Substitutions in a minibinder against an ImmA/IrrE family metallo-endopeptidase

The surface covered by this binder was largely helical, with a broad stretch of nonpolar side chains, a pair of acidic residues and several basic ones. It belonged to an ImmA/IrrE family metallo-endopeptidase from Myxococcota. The 67-residue minibinder met it with its second and third helices, the loop between them and its tail.

Target sequence, possibly one domain of the protein: MNAAAATTTAPPTAEAPSMTPSYLEQDCPLTLREGLEQFMASNAGLIASDESTEVGRLTKAHDCCHVLFGLTTEIGDEALADTWTLVGSDVTIRQYVAFLQHEEYKQLVADIATWSAFVEMIKATPRVLKAIVRGRRMSPKWPFFDYAAHLDTPLVELRRRYHIELVPRPN

Starting binder: MFKERRKKLLDALKALLDAPDGSEEAKERAFQEFMDALDEGEENGDYDDPGNALFLFYAIFLYKFFR

The predicted pose of the binder on its target:
Amino acid sequence: MNAAAATTTAPPTAEAPSMTPSYLEQDCPLTLREGLEQFMASNAGLIASDESTEVGRLTKAHDCCHVLFGLTTEIGDEALADTWTLVGSDVTIRQYVAFLQHEEYKQLVADIATWSAFVEMIKATPRVLKAIVRGRRMSPKWPFFDYAAHLDTPLVELRRRYHIELVPRPN
Amino acid sequence: MFKERRKKLLDALKALLDAPDGSEEAKERAFQEFMDALDEGEENGDYDDPGNALFLFYAIFLYKFFR
């Protein structure tokens, strides 16, 4: 790699990443804000959330859970994100299902092949069970709606504070 | 007793997914039954059991991707 040339070109679309995004590591020193930026950059097709709207704030709250629990946007990881959020955060089932009902969020997930999503959900079952167990260990519960208060706290500290142990990734 | 609440939740989900496209009243009613079934399970502590929790998350996943 030519270090001098790397600073003058437009970044390529997703380089063949030999690097695992660091927010996926238990001991990540990035803040939640920095981890969220990395999450958005590392997972194609994501749209920046407009916090001036309710659905935008809810989407960002959901995305913060992806970062906190060390999850990508792969369909299996979405199953873990939903499960862990419901078990380990203060969001109620009613609130979370109402969020999923929003048409703007439904459009966000509309590109996912439904049959493929079903298959990936089945494959993720062992990891979902681990997320349930680990979500139950969380004390205190993660403040789902008040994520903004934690944006400048390191992930390693948040994970320690809320007793969050990441689920090993398949591979 | 959980079997009865589980059946209620599945029946409500089926009604929600089967609600006629042209009837907003039917869709809203089916959604409220689904929410009420979820609330009932939560109030009764059903989802403290890992198997019931897994079942809950399958139901929510089906709603998310097949609605």

All structures and changes in binding were predicted by computation, and none was confirmed by measurement. Each trial altered the running best, which at first was the starting binder.

1. D36E lengthened an acidic side chain in the binder's second helix that formed a salt bridge with target R94. With this substitution, predicted affinity held about steady, and the running best stayed. E36 had no lasting contact with the target, which suggested that this particular bridge contributed little.

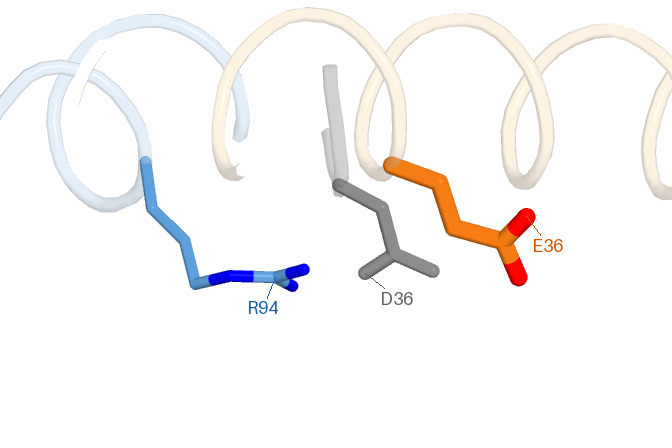
Binder substitution D36E near target R94, with the old side chain in gray, the new one in orange and the target in blue. Only one of the repeated predictions is pictured each time, with dashes for its possible hydrogen bonds; the discussion ignores those that don't recur across predictions.

2. F34V+F66T replaced two binder rings: F34 lay against target V97, and F66, in the tail, against target T114 and F118. Predicted binding deteriorated versus the running best, and the pair was dropped. The variant could not be placed reliably on the target. Lost nonpolar surface was a plausible cause, though neither position could be singled out.

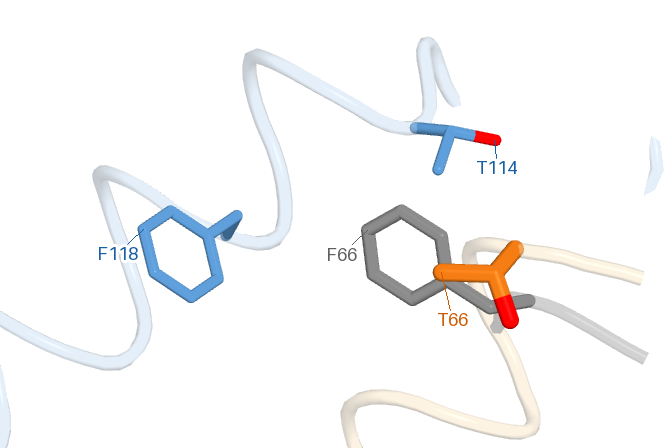
F66T with target T114 and F118, the variant superimposed on the earlier design's pose.

3. K64Y changed a third-helix lysine that formed salt bridges with target E78 and D82, touched target L100 and Y105, and hydrogen-bonded to the latter. Judged against the running best, it conferred diminished predicted binding and was discarded. No dependable bound structure emerged. Tyrosine, being uncharged, probably could not stand in for lysine beside the target's acids.

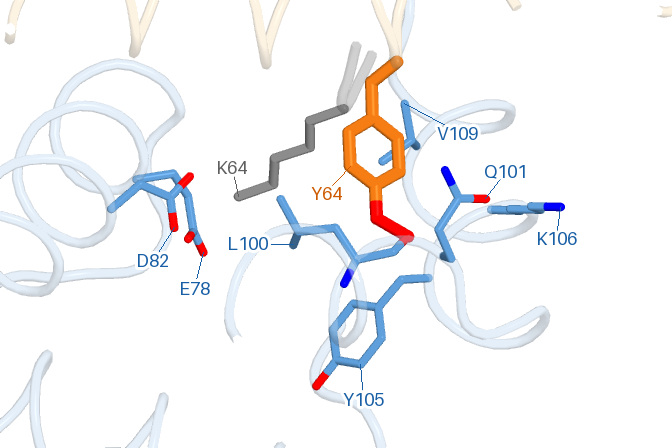
K64Y among target E78, D82, L100 and Y105.

4. Y63F removed the hydroxyl from a third-helix ring resting on target V97. When the binder carried it, predicted affinity rose, and the variant became the running best. F63 reached target L100 and Q101 as well as V97, while binder F57 shifted from target T83, L86 and V87 to A79, M121 and V128. A hydroxyl is costly to bury without a partner, so the plain ring may have settled in more easily.

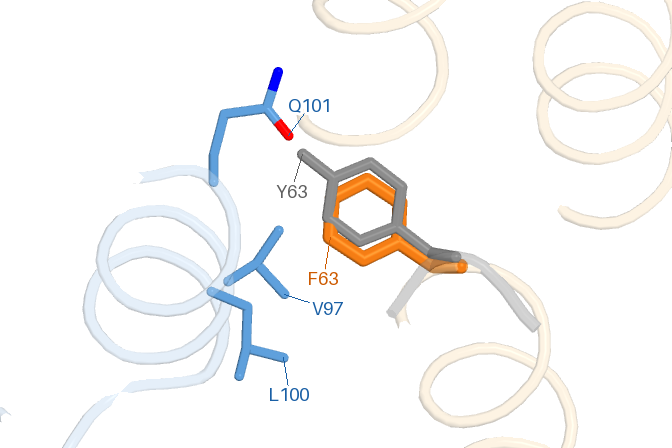
Y63F beside target V97, L100 and Q101.

5. D39R+F63V reversed a charge that paired with target R94 and shrank the ring lying on target V97, L100 and Q101. Modelled binding worsened, and neither substitution was kept. R39 set its positive charge against that of target R94, binder D36 lost its bridge there, and V63 made only a backbone hydrogen bond to target Q101. Repulsion, lost packing or both could have been responsible.

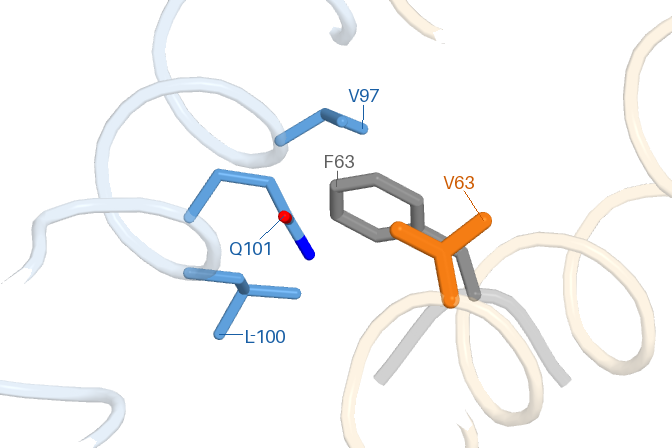
F63V beside target V97, L100 and Q101.

6. Y47F+A53L altered a loop tyrosine touching target I93 and a third-helix alanine touching target I132. Judged against the running best, the pair conferred about the same predicted binding and was not carried forward. Both new side chains kept the old partners, so the hydroxyl seemed dispensable and the extra bulk tolerable, unless opposing effects had cancelled.

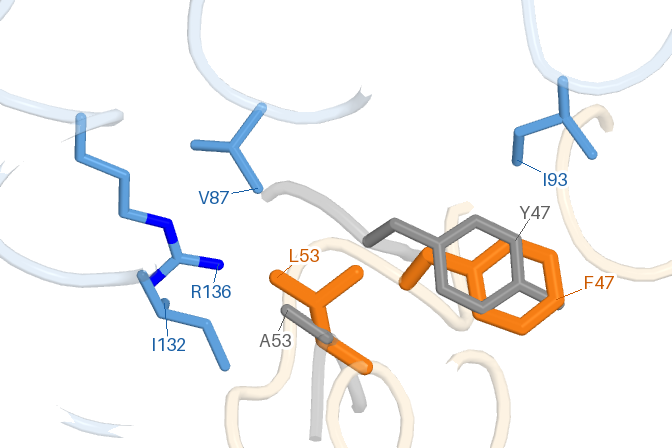
Y47F+A53L with target V87, I93, I132 and R136.

7. E42I+D48N neutralized two binder acids: E42 leaned on target I93, and D48 hydrogen-bonded through its backbone to target R136. With both in place, predicted affinity fell sharply, and the variant was set aside. Its position on the target was uncertain. Removing negative charge near target R94 and R136 may have hurt, but no contacts were available to support that reading.

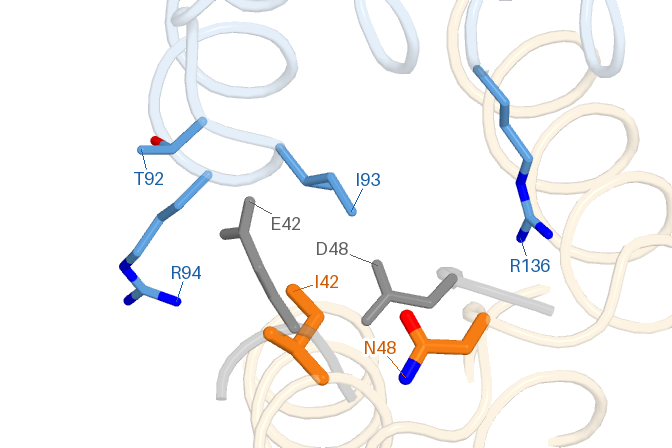
E42I+D48N with target T92, I93, R94 and R136.

8. D36E+F65V again lengthened the acid paired with target R94, and cut back a third-helix ring that sat on target V109 and I112. Computed binding deteriorated greatly, leaving the running best unchanged. The model gave no trustworthy complex. Since D36E alone had been about neutral in the starting binder, suspicion fell on F65V, whose valine was probably too short to cover that nonpolar patch.

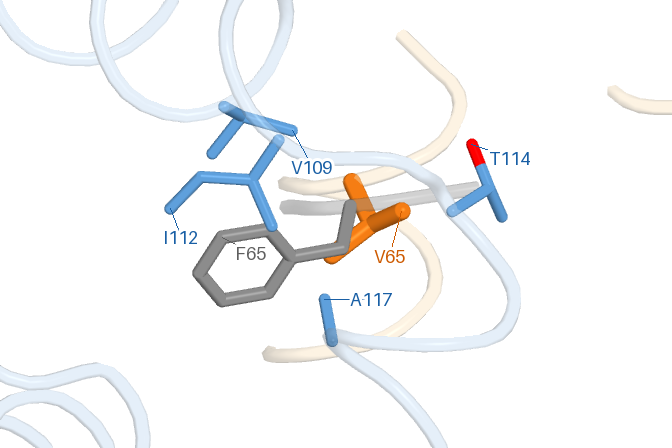
F65V with target V109, I112, T114 and A117.

9. K3P+D21N changed two first-helix residues, neither in regular contact with the target. Judged against the running best, the pair conferred improved predicted binding and was carried forward. P3 and N21 also stayed out of the interface, although binder K64 now packed against target D82. The contacts did not explain the gain, and an effect on the binder's own fold was only a possibility.

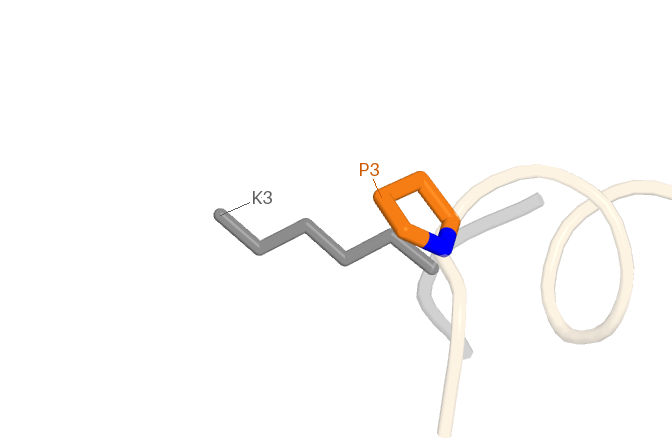
K3P, with no target residue close enough to be drawn.

10. L62F+F66M enlarged a leucine lying on target M121 and put a flexible chain in place of the ring spanning target T114, A117 and F118. When the binder carried both, expected affinity dropped steeply, and they were rejected. F62 held no stable target contact, and M66 retained only target T114. Both side chains were still nonpolar, so shape appeared to matter here, though the blame could not be divided.

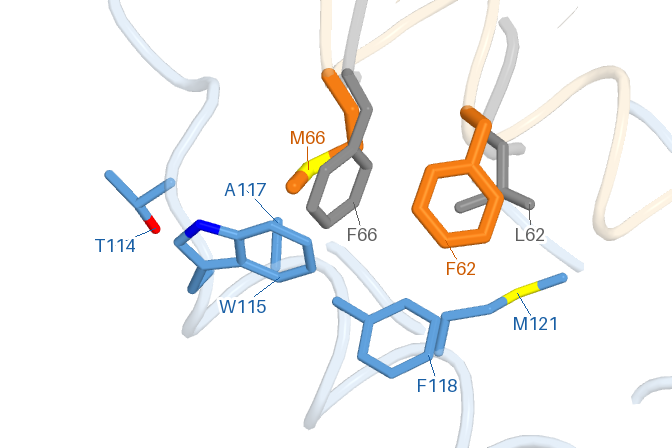
L62F+F66M with target T114, W115, A117, F118 and M121.

11. F65Y added a hydroxyl to the ring that by then touched target I75, V109 and I112. Predicted binding improved, making this variant the running best. Y65 kept those partners and added target A117, while binder F63 slipped off target Q101 and binder K64 packed less closely on target D82. Tyrosine probably suited the site because it preserved the ring and extended its reach.

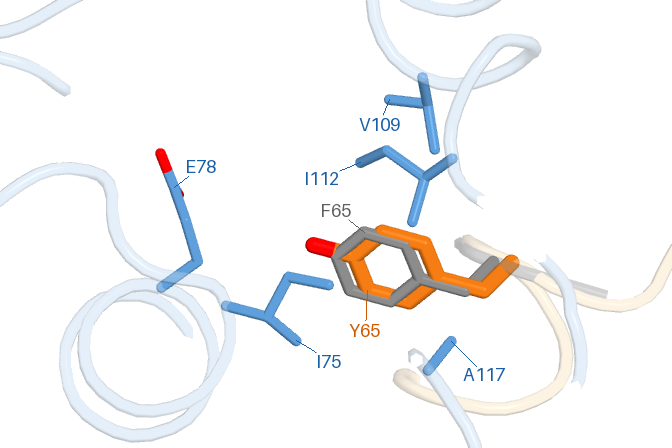
F65Y with target I75, E78, V109, I112 and A117.

12. E42M+Y65K+F66I changed a glutamate that touched target T92 and I93 and hydrogen-bonded to the I93 backbone. It also removed the rings of Y65, on target I75, V109, I112 and A117, and F66, on target T114, A117 and F118. Judged against the running best, the set conferred much weaker predicted binding and was dropped. No reliable binding arrangement was found. A lost hydrogen bond, a charge on a nonpolar patch and reduced ring packing were all possible causes.

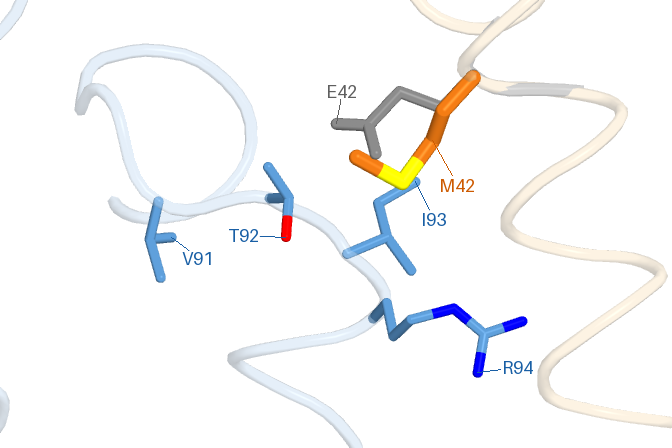
E42M with target V91, T92, I93 and R94, the variant superimposed on the earlier design's pose.

13. K64V put a short, branched side chain in place of the lysine that bridged to target E78 and D82 and contacted target L100 and Y105. With valine there, predicted affinity fell far, and the lysine stayed. The complex could not be modelled with confidence. Both a large and a small neutral replacement had now lost ground, pointing to a need for lysine's charge and reach.

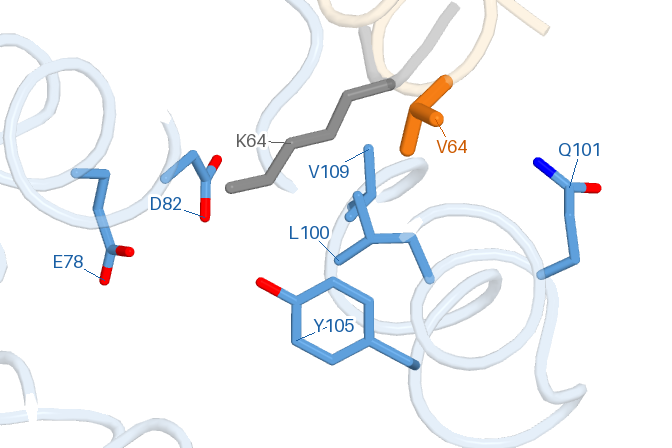
K64V among target E78, D82, L100 and Y105.

14. F34A+Y65M removed one ring from target V97 and another from target I75, V109, I112 and A117. Modelled binding deteriorated severely versus the running best, and the pair was discarded. Where the binder sat was left unresolved. The result fitted a preference for aromatic side chains at these positions without isolating either.

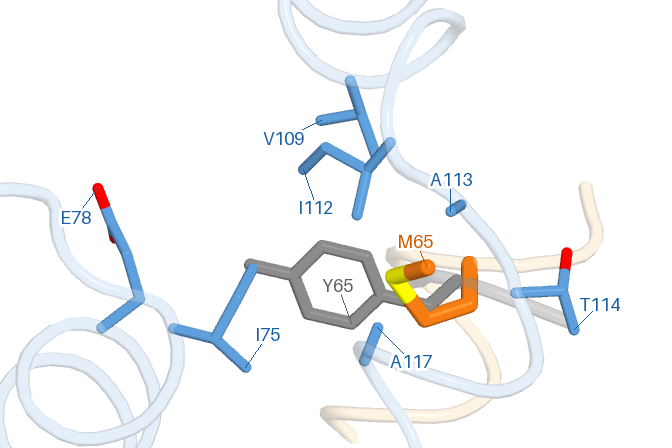
Y65M with target I75, V109, I112 and A117.

15. M35H+F57L replaced a second-helix methionine lying on target R94 and V97 and a third-helix ring touching target A79, M121 and V128. Judged against the running best, the pair conferred diminished predicted binding and was not kept. H35 retained the methionine's partners, L57 moved to target D82 and T83, and binder F34 lost target V97. Histidine's polarity or leucine's altered fit could each have been the cost.

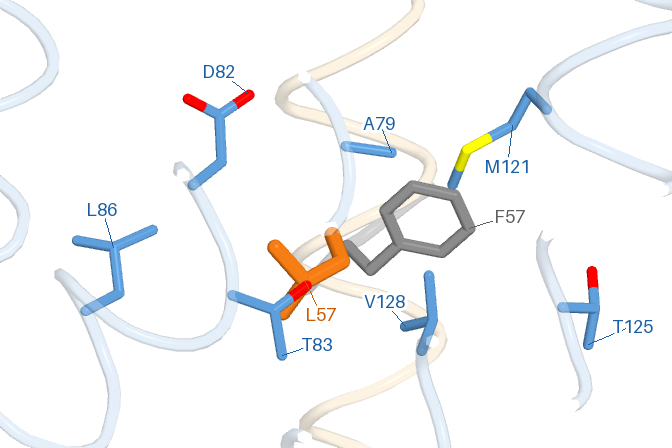
F57L with target A79, D82, T83, M121 and V128.

16. R67K changed the binder's terminal arginine, which hydrogen-bonded to target Q101 and lay against target K106 despite their like charges. When the binder carried lysine, computed affinity fell sharply, so arginine remained. K67 only grazed target K106, the bond to Q101 was gone, and binder E42 lost its bond to the target I93 backbone. With the charge unchanged, arginine's flat, hydrogen-bonding head was the likely advantage.

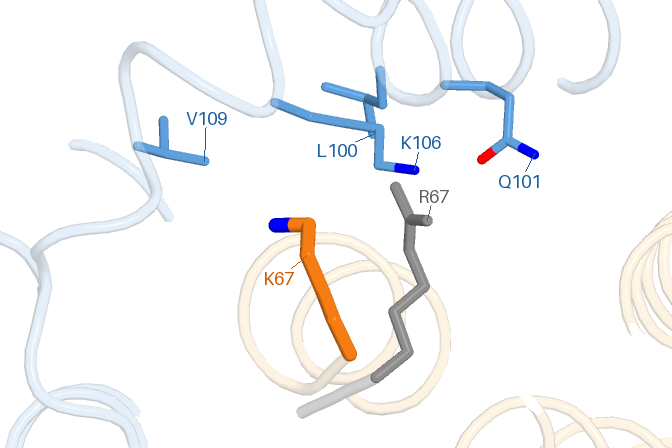
R67K with target L100, Q101, K106 and V109.

17. F2T+F31Y+F57I replaced three phenylalanines: F2 had no persistent target contact, F31 lay on target V97 and Q101, and F57 on target A79, M121 and V128. Predicted binding improved over the running best, and all three were adopted. T2 stayed clear of the target, Y31 kept target Q101, and I57 touched target T83 and V128. Binder M35, F61 and F63 gained target A98, F118 and Q101 respectively, though binder K64 lost its bridge to target E78. Broad repacking may have helped, but no single substitution could be credited.

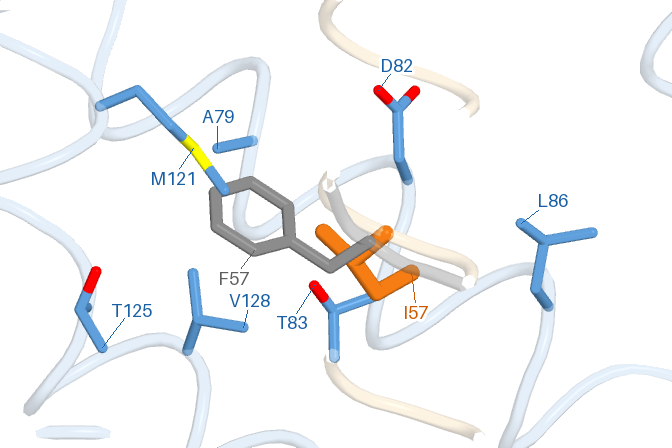
F57I with target A79, T83, M121 and V128.

18. A59V enlarged a third-helix alanine that made no sustained contact with the target. Judged against the running best, it conferred essentially no change in predicted binding and was left out. V59 did not engage the target either, which probably explained why its size mattered little.

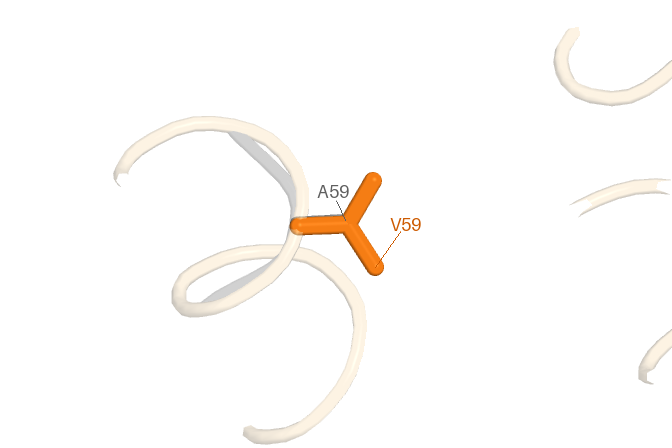
A59V, with no target residue close enough to be drawn.

The overall best design came from trial 17. It carried F2T+K3P+D21N+F31Y+F57I+Y63F+F65Y, had a confidently modelled interface, and was predicted to bind far better than the starting binder.

Final binder: MTPERRKKLLDALKALLDAPNGSEEAKERAYQEFMDALDEGEENGDYDDPGNALFLIYAIFLFKYFR

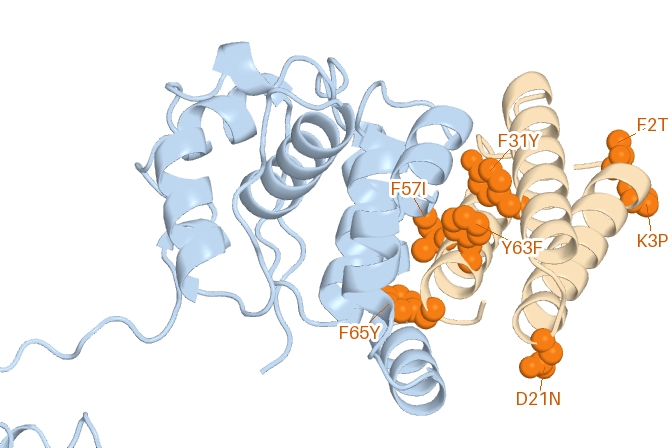
The whole final complex, with the target in pale blue, the binder in pale orange and the side chains that differ from the start as orange spheres.

For this target, the clearest predicted preferences lay at the end of the binder's third helix and in its tail, where substitutions were tested singly. The predictions favored phenylalanine at 63 against target V97, L100 and Q101, lysine at 64 beside target D82 and Y105, tyrosine at 65 over target I75, V109 and I112, and arginine at 67 to hydrogen-bond with target Q101 and the L100 backbone.

With less certainty, because the substitutions came in groups, they favored binder F34 and M35 on target V97, binder L62 in the third helix, and binder F66 on target T114 and F118. They also favored keeping the acids at binder positions 39, 42 and 48, near target R94, I93 and R136 respectively. Position 57 did not need a ring, since isoleucine served in the best design. Binder L54, Y58 and F61 covered more of the nonpolar surface but were never varied, while positions 36, 47, 53 and 59 tolerated the modest changes tried.

The predictions weighed against neutralizing binder K64, placing a positive charge next to target R94, and trading the binder's rings at 34, 63, 65 or 66 for nonaromatic side chains. They also disfavored lysine at 67, where keeping the charge alone was not enough.